A binder for this site on a MerR family transcriptional regulator from Nitrospirota has to cover hydrophobic side chains from both helices and strands while accommodating the arginines among them. Burying the greasy surface must not leave those charges cut off from water without a partner. Nothing here was measured: structures and outcomes alike come from a predictive model.

Target sequence: MPKSESIQRWVIYKQDDSGEEVCCLTLEGLARFSRLPLSSVRRMQEEGLISPMAGADRLFPQEMIRRIVKIERLRTQLQIDLGGVEVILRLLDRMELLERELAALRRERPFP

Starting design, a 64-residue minibinder: SLEREIEDVREKLDRYLASPDVSEEAKRAAKAGFRMIVSLASGEDLTPEEKSGMLSTLGGMLEA

Here is the predicted structure of the unmutated complex.
Amino acid sequence: MPKSESIQRWVIYKQDDSGEEVCCLTLEGLARFSRLPLSSVRRMQEEGLISPMAGADRLFPQEMIRRIVKIERLRTQLQIDLGGVEVILRLLDRMELLERELAALRRERPFP
Amino acid sequence: SLEREIEDVREKLDRYLASPDVSEEAKRAAKAGFRMIVSLASGEDLTPEEKSGMLSTLGGMLEA
């Protein structure tokens, strides 16, 4: 059982070409930080609720922890399956986009 | 308190960064992980229990 490299296996740092540091996680890191079984997080990925970074098939952006926690809350609080969670998340994502568009339109046309 | 928990993890991070046995890649990952956890802990998306759990998880990884 490997042990001296535990931080690299669970929390992976990735620096893109822009020089910006990007915190990435393996699927195991996501499970560990969200305090969920790996099998649960893997199922979330299989159902399309979480996705790895483009071009990095096994690495996830750090913000995915927030999404995983939200998925589990919806599943347990509403007692629904992941298919139901997917619908809810899609609606919430749509609402956020609409709110951003509304805010942008207000800045573009402030009160004269 | 959350601030005390963050400070406890920061102390573990400092010891981890000082270790000659830890690769530079691991040190960079640990620093990025700490910034990530502090950022998440500063938000209101997570419960105090979830925030504490993430800090504990990182602390354990830094001590391993």
């Amino acid at each position: 059982m490997p042990k001296s490299e535990s931080i690299q296996r669970w929390v992976i740092y990735k620096q893109d070409d822009s020089g910006e540091e990007v915190c990435c996680l393996t699927l195991e890191g996501l499970a560990r930080f969200s305090r969920l079984p790996l099998s649960s997080v893997r199922r979330m990925q299989e159902e399309g609720l979480i996705s790895p970074m483009a071009g990095a098939d096994r690495l996830f952006p750090q913000e995915m922890i927030r999404r995983i926690v939200k998925i589990e809350r919806l599943r347990t609080q509403l007692q629904i399956d992941l298919g139901g969670v997917e619908v809810i998340l899609r609606l919430l994502d749509r609402m956020e986009l609409l709110e951003r568009e509304l805010a942008a339109l207000r800045r573009e046309r402030p009160f004269p | 308190s959350l601030e005390r928990e963050i400070e406890d993890v920061r102390e573990k991070l400092d010891r981890y960064l000082a270790s000659p046995d830890v690769s530079e890649e691991a040190k960079r990952a640990a620093k990025a992980g700490f910034r990530m956890i502090v950022s998440l802990a500063s938000g209101e998306d997570l419960t105090p229990e979830e925030k504490s759990g993430m800090l504990s998880t990182l602390g354990g990884m830094l001590e391993a």

The starting design is the first template, the running best on which each trial is built and against which it is compared.

## Trial 1: S23T/L46E

Both swaps lie in binder loops, where Ser23 has no steady contact and Leu46 rests on target Val69. Predicted binding is essentially unchanged. Thr23 hydrogen-bonds to target Gln8, and Glu46 takes over the salt bridge to target Arg66 from binder Asp45. The gains may simply offset the lost contacts.

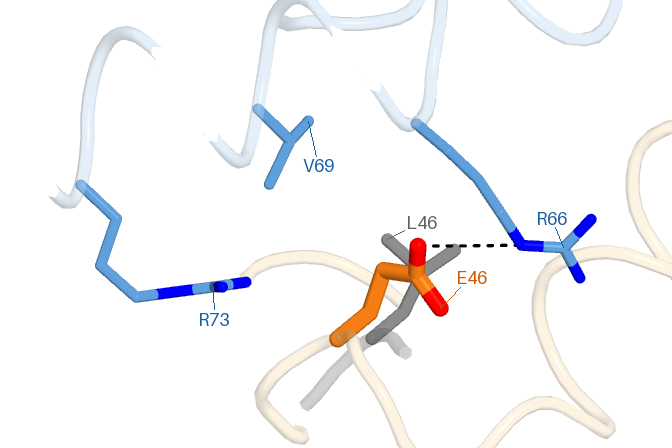
L46E near target Arg66, Val69 and Arg73, with the old side chain gray, the new one orange and target residues blue. In every panel, a dashed line is a polar contact in that particular model; the description keeps to bonds found in a majority of the models.

## Trial 2: A32R/M61Y

Ala32 in binder helix 2 touches target Cys23, while Met61 in helix 3 spreads across target Ser6, Ile7, Trp10, Arg32 and Phe33. The pair ranks lower. Arg32 of the binder trades Cys23 for target Ile12 and a salt bridge with Glu21, and Tyr61 loses target Ser6 and Arg32. Poorer packing may outweigh the new charge pair, though neither swap is isolated.

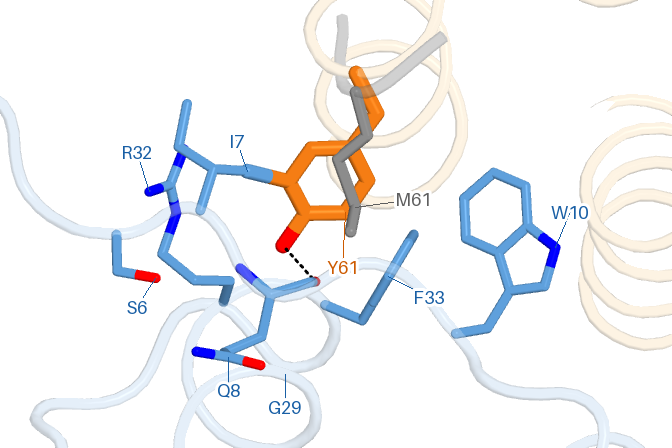
M61Y among target Ser6, Ile7, Trp10, Arg32 and Phe33.

## Trial 3: A26K/L46V

Ala26 in binder helix 2 grazes target Ile7 and Gln8, and Leu46 covers target Val69. This variant is a poorer predicted binder. The model cannot place it reliably, so contacts cannot show which swap is responsible.

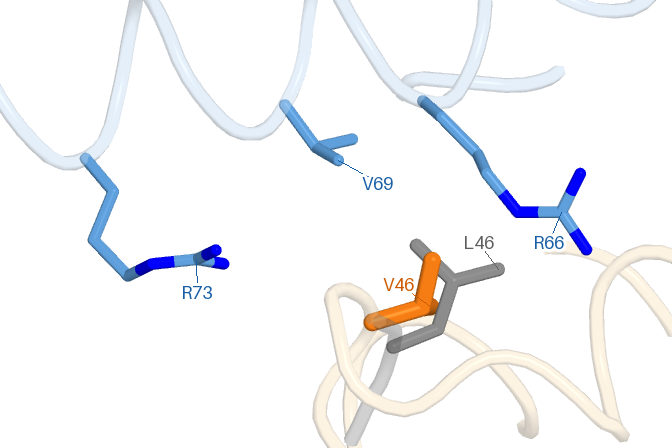
L46V beside target Arg66, Val69 and Arg73.

## Trial 4: G33A

Gly33 in binder helix 2 only brushes target Cys23. Adding a methyl group leaves the ranking about level. Ala33 makes the same faint contact, apparently burying little extra surface, while binder Met61 slips off target Ile7.

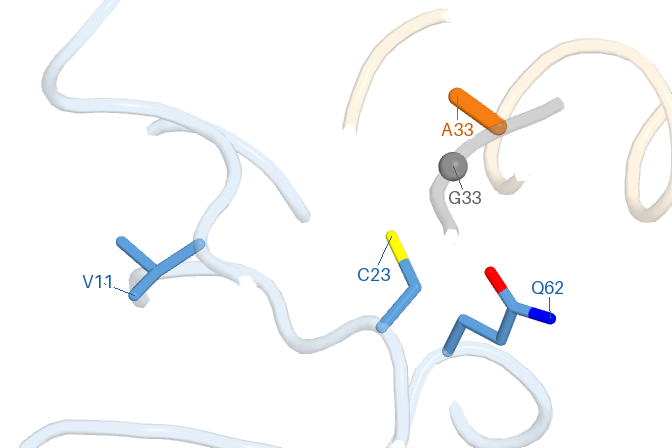
G33A near target Val11, Cys23 and Gln62.

## Trial 5: D45Y

In the binder loop, Asp45 lies against target Arg66, forms a salt bridge with it, and makes a backbone hydrogen bond to Arg73. Tyrosine makes little difference to predicted binding. It keeps the packing and the backbone bond, which suggests that the salt bridge is dispensable.

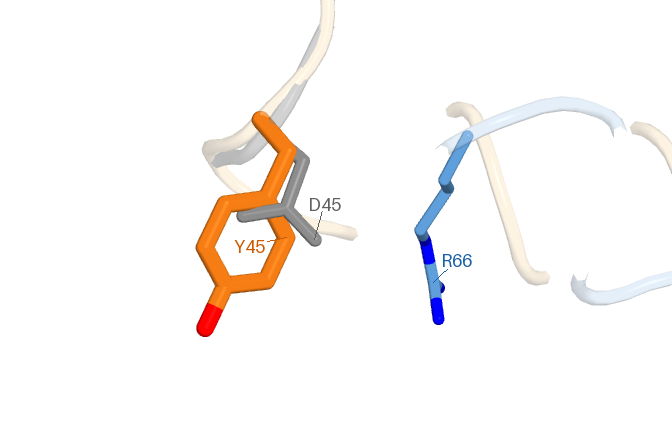
D45Y next to target Arg66.

## Trial 6: M54L

Met54 in binder helix 3 sits against target Phe33. The swap is predicted to boost binding, and it enters the template. Leu54 touches the same ring, so contacts alone do not explain the gain. Leucine has fewer rotatable bonds and may pay less to settle into place.

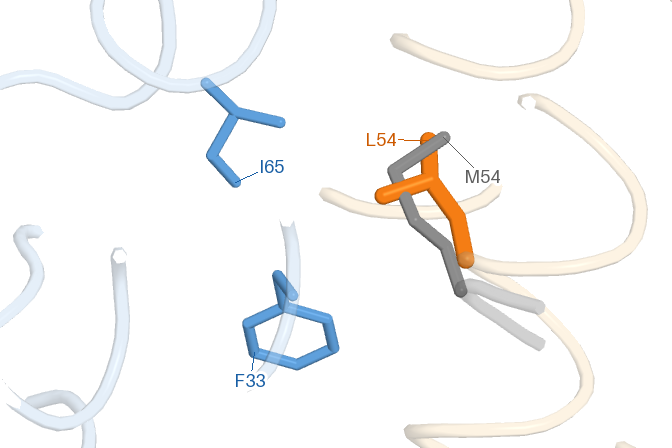
M54L with target Phe33 and Ile65.

## Trial 7: A32E

Binder Ala32, which contacts Cys23 on a target strand, becomes glutamate. The design ranks lower. Glu32 leans on target Tyr13 instead, and binder Met36 also loses Cys23. A charged side chain probably suits this largely nonpolar patch poorly, consistent with the arginine variant.

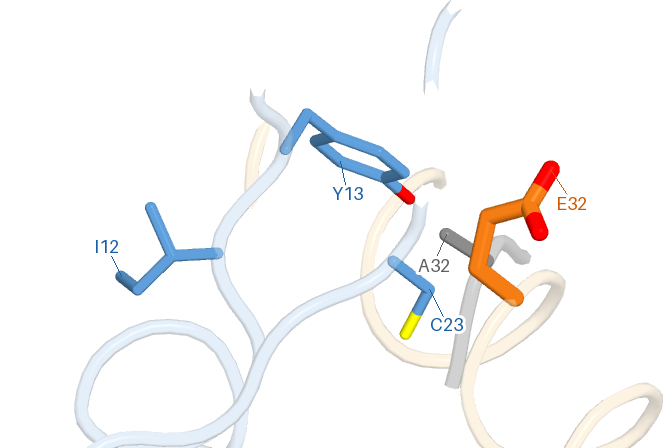
A32E by target Ile12, Tyr13 and Cys23.

## Trial 8: R28L/T57W

Arg28 in binder helix 2 skims target Ile12, and Thr57 in helix 3 fits against target Arg32 and Phe33. Together the swaps are predicted to diminish binding sharply. No dependable binding mode emerges. Tryptophan may be too large for the threonine's space, but the leucine could also contribute.

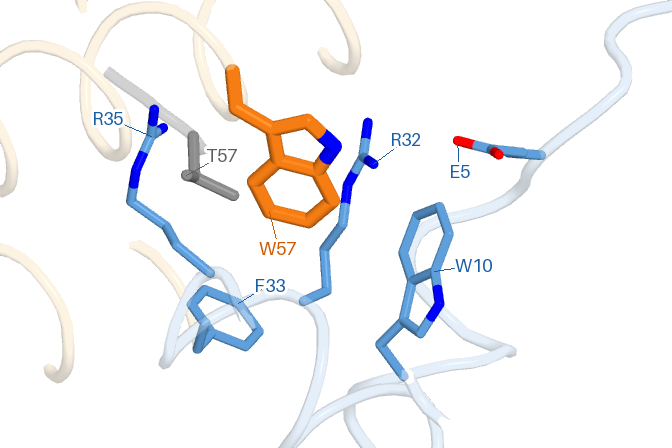
T57W amid target Trp10, Arg32, Phe33 and Arg35.

## Trial 9: S39T

Ser39 in binder helix 2 is in marginal contact with target Gln62 and Arg66. Threonine ranks about the same. Its contact is just as light, so the extra methyl seems to find little to grip.

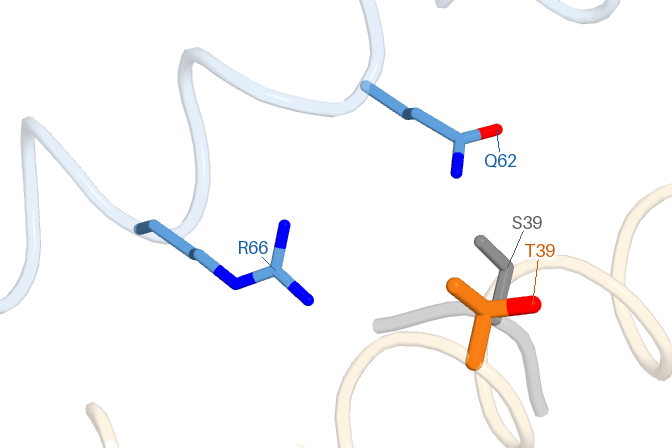
S39T facing target Gln62 and Arg66.

## Trial 10: A32V/G53F

Binder Ala32 meets target Cys23, and Gly53 in helix 3 hardly reaches target Arg35. The double swap is a better predicted binder and becomes the template. Val32 keeps Cys23 and adds target Tyr13, while Phe53 lies against target Phe33 and Arg35. Binder Arg28 also gains Tyr13, and binder Glu49 pairs with target Arg35. Both swaps plausibly bury more nonpolar surface, but their shares cannot be separated.

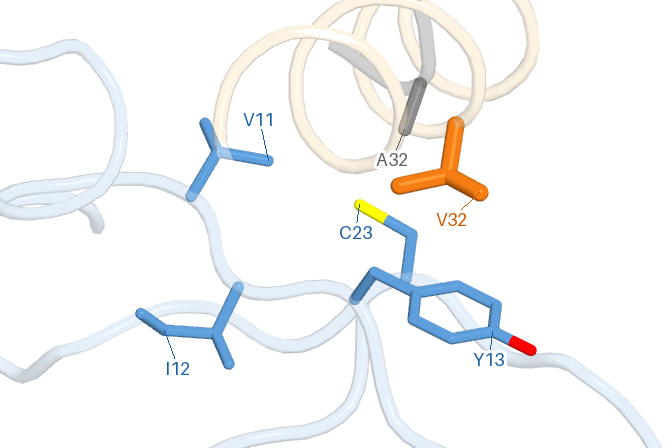
A32V against target Val11, Ile12, Tyr13 and Cys23.

## Trial 11: T57Y

Binder Thr57, next to target Arg32 and Phe33, is replaced by tyrosine. The variant ranks far lower, and its placement on the target is uncertain. Taken with the tryptophan variant, this single swap suggests there is no room here for an aromatic ring.

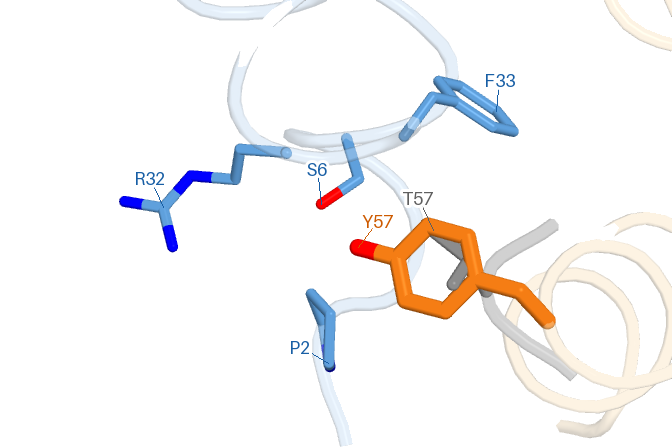
T57Y near target Ser6, Arg32 and Phe33.

## Trial 12: D45W

Tryptophan replaces binder Asp45, the partner of target Arg66 and Arg73. The result is a much poorer predicted binder that the model cannot dock with confidence. Lost charge alone is an unlikely cause, since tyrosine was tolerated in an earlier template. The broader indole may fit the loop badly.

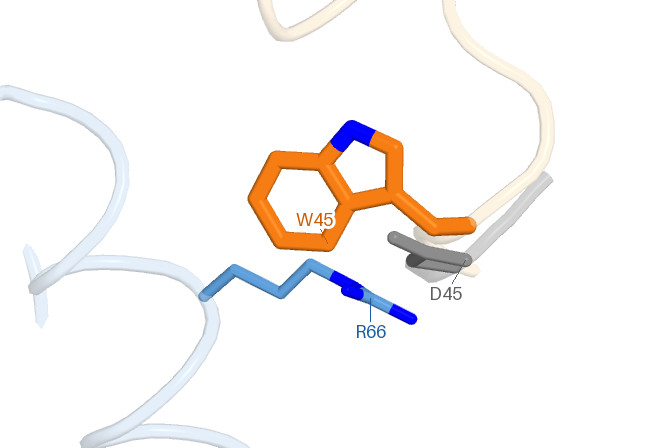
D45W beside target Arg66.

## Trial 13: A30S/D45E

Ala30 in binder helix 2 lightly touches target Ile7, while Asp45 engages target Arg66 and Arg73. These swaps are predicted to diminish binding greatly. The binder shifts, neither new residue holds a steady contact, and binder Met61 leaves target Arg32. Keeping the negative charge does not preserve the interface, though either swap could be the cause.

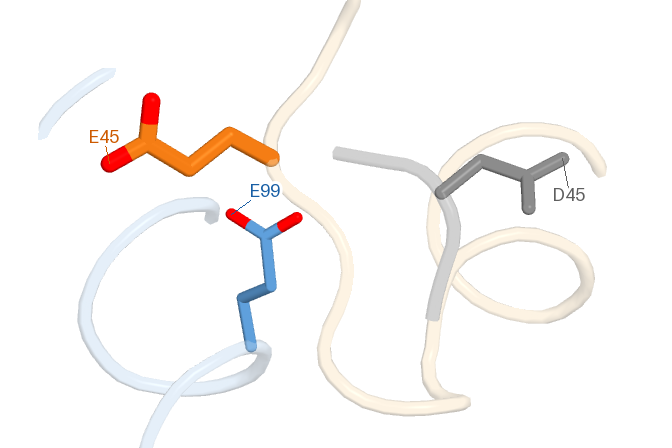
D45E with target Glu99, the old binder laid onto the new pose.

## Trial 14: F53L

Binder Phe53 covers target Phe33 and Arg35. With leucine there, the design ranks far lower and has no reliable pose. A flat ring may suit these aromatic and guanidinium neighbors better than a branched chain does. That is only a partial explanation, since earlier templates docked with glycine here.

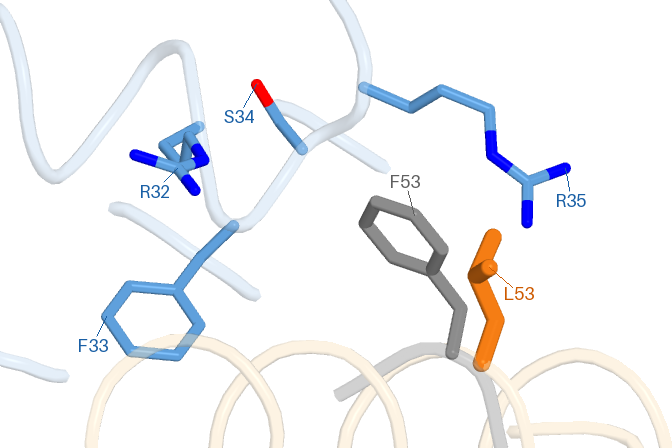
F53L laid onto the earlier design's pose, with target Arg32, Phe33, Ser34 and Arg35.

## Trial 15: A26D

In the current template, binder Ala26 rests on target Gln8. Aspartate is predicted to boost binding and is carried forward. Asp26 hydrogen-bonds to target Ser6 and Gln8 and contacts Ile7. A short hydrogen-bond acceptor seems to suit this polar edge, something lysine could not offer.

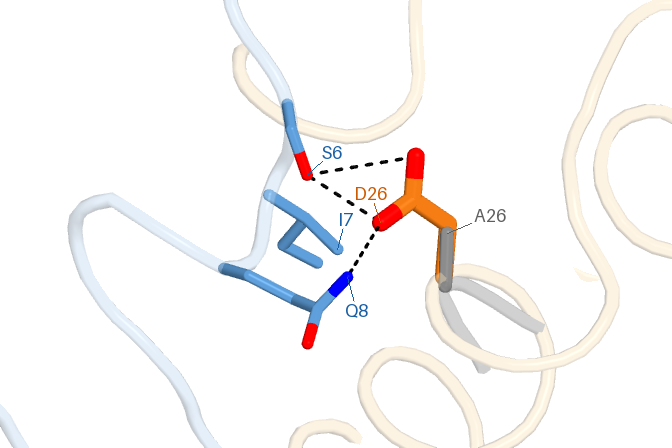
A26D alongside target Ser6, Ile7 and Gln8.

## Trial 16: E50Q

Glu50 in binder helix 3 forms a salt bridge with target Arg73. Predicted binding hardly moves with the neutral amide, and the template stands. Gln50 loses the bridge and only grazes target Val69, so this charge pair probably contributes little.

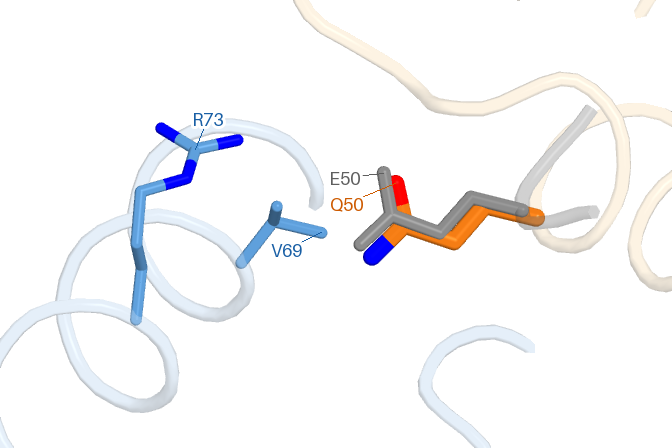
E50Q near target Val69 and Arg73.

## The resulting design

The best design comes from trial 15 and carries A26D/A32V/G53F/M54L. It is a far better predicted binder than the start, and its interface is modelled with confidence.

Final sequence: SLEREIEDVREKLDRYLASPDVSEEDKRAAKVGFRMIVSLASGEDLTPEEKSFLLSTLGGMLEA

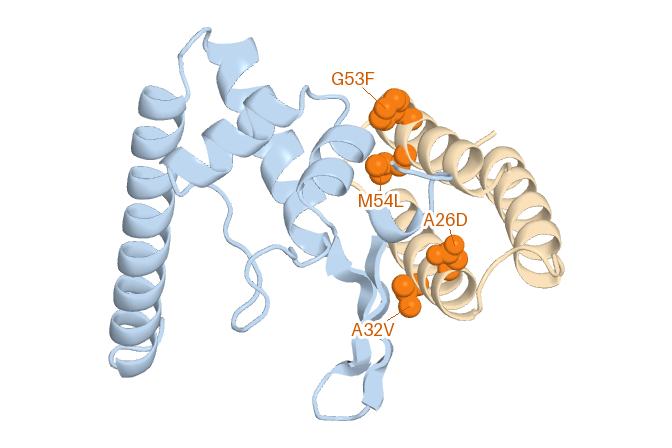
The whole final complex, with the target pale blue, the binder pale orange and side chains that differ from the start as orange spheres.

## What this target wants

The predictions favor a nonpolar core around target Phe33, built from binder Met36, Ile37, Phe53, Leu54, Thr57, Leu58 and Met61. Within it, they prefer phenylalanine to leucine at 53, leucine to methionine at 54, and a compact residue at 57. Binder Leu40 and Leu46 extend the packing to target Ile65, Arg66 and Val69.

At the edges, they favor a small hydrophobic residue at binder position 32, facing target Tyr13 and Cys23, and aspartate at 26 to bond with target Ser6 and Gln8. The salt bridges from binder positions 45 and 50 each appear optional, although position 45 is selective, accepting aspartate or tyrosine. The predictions argue against charge at 32, aromatic rings at 57 and tryptophan at 45.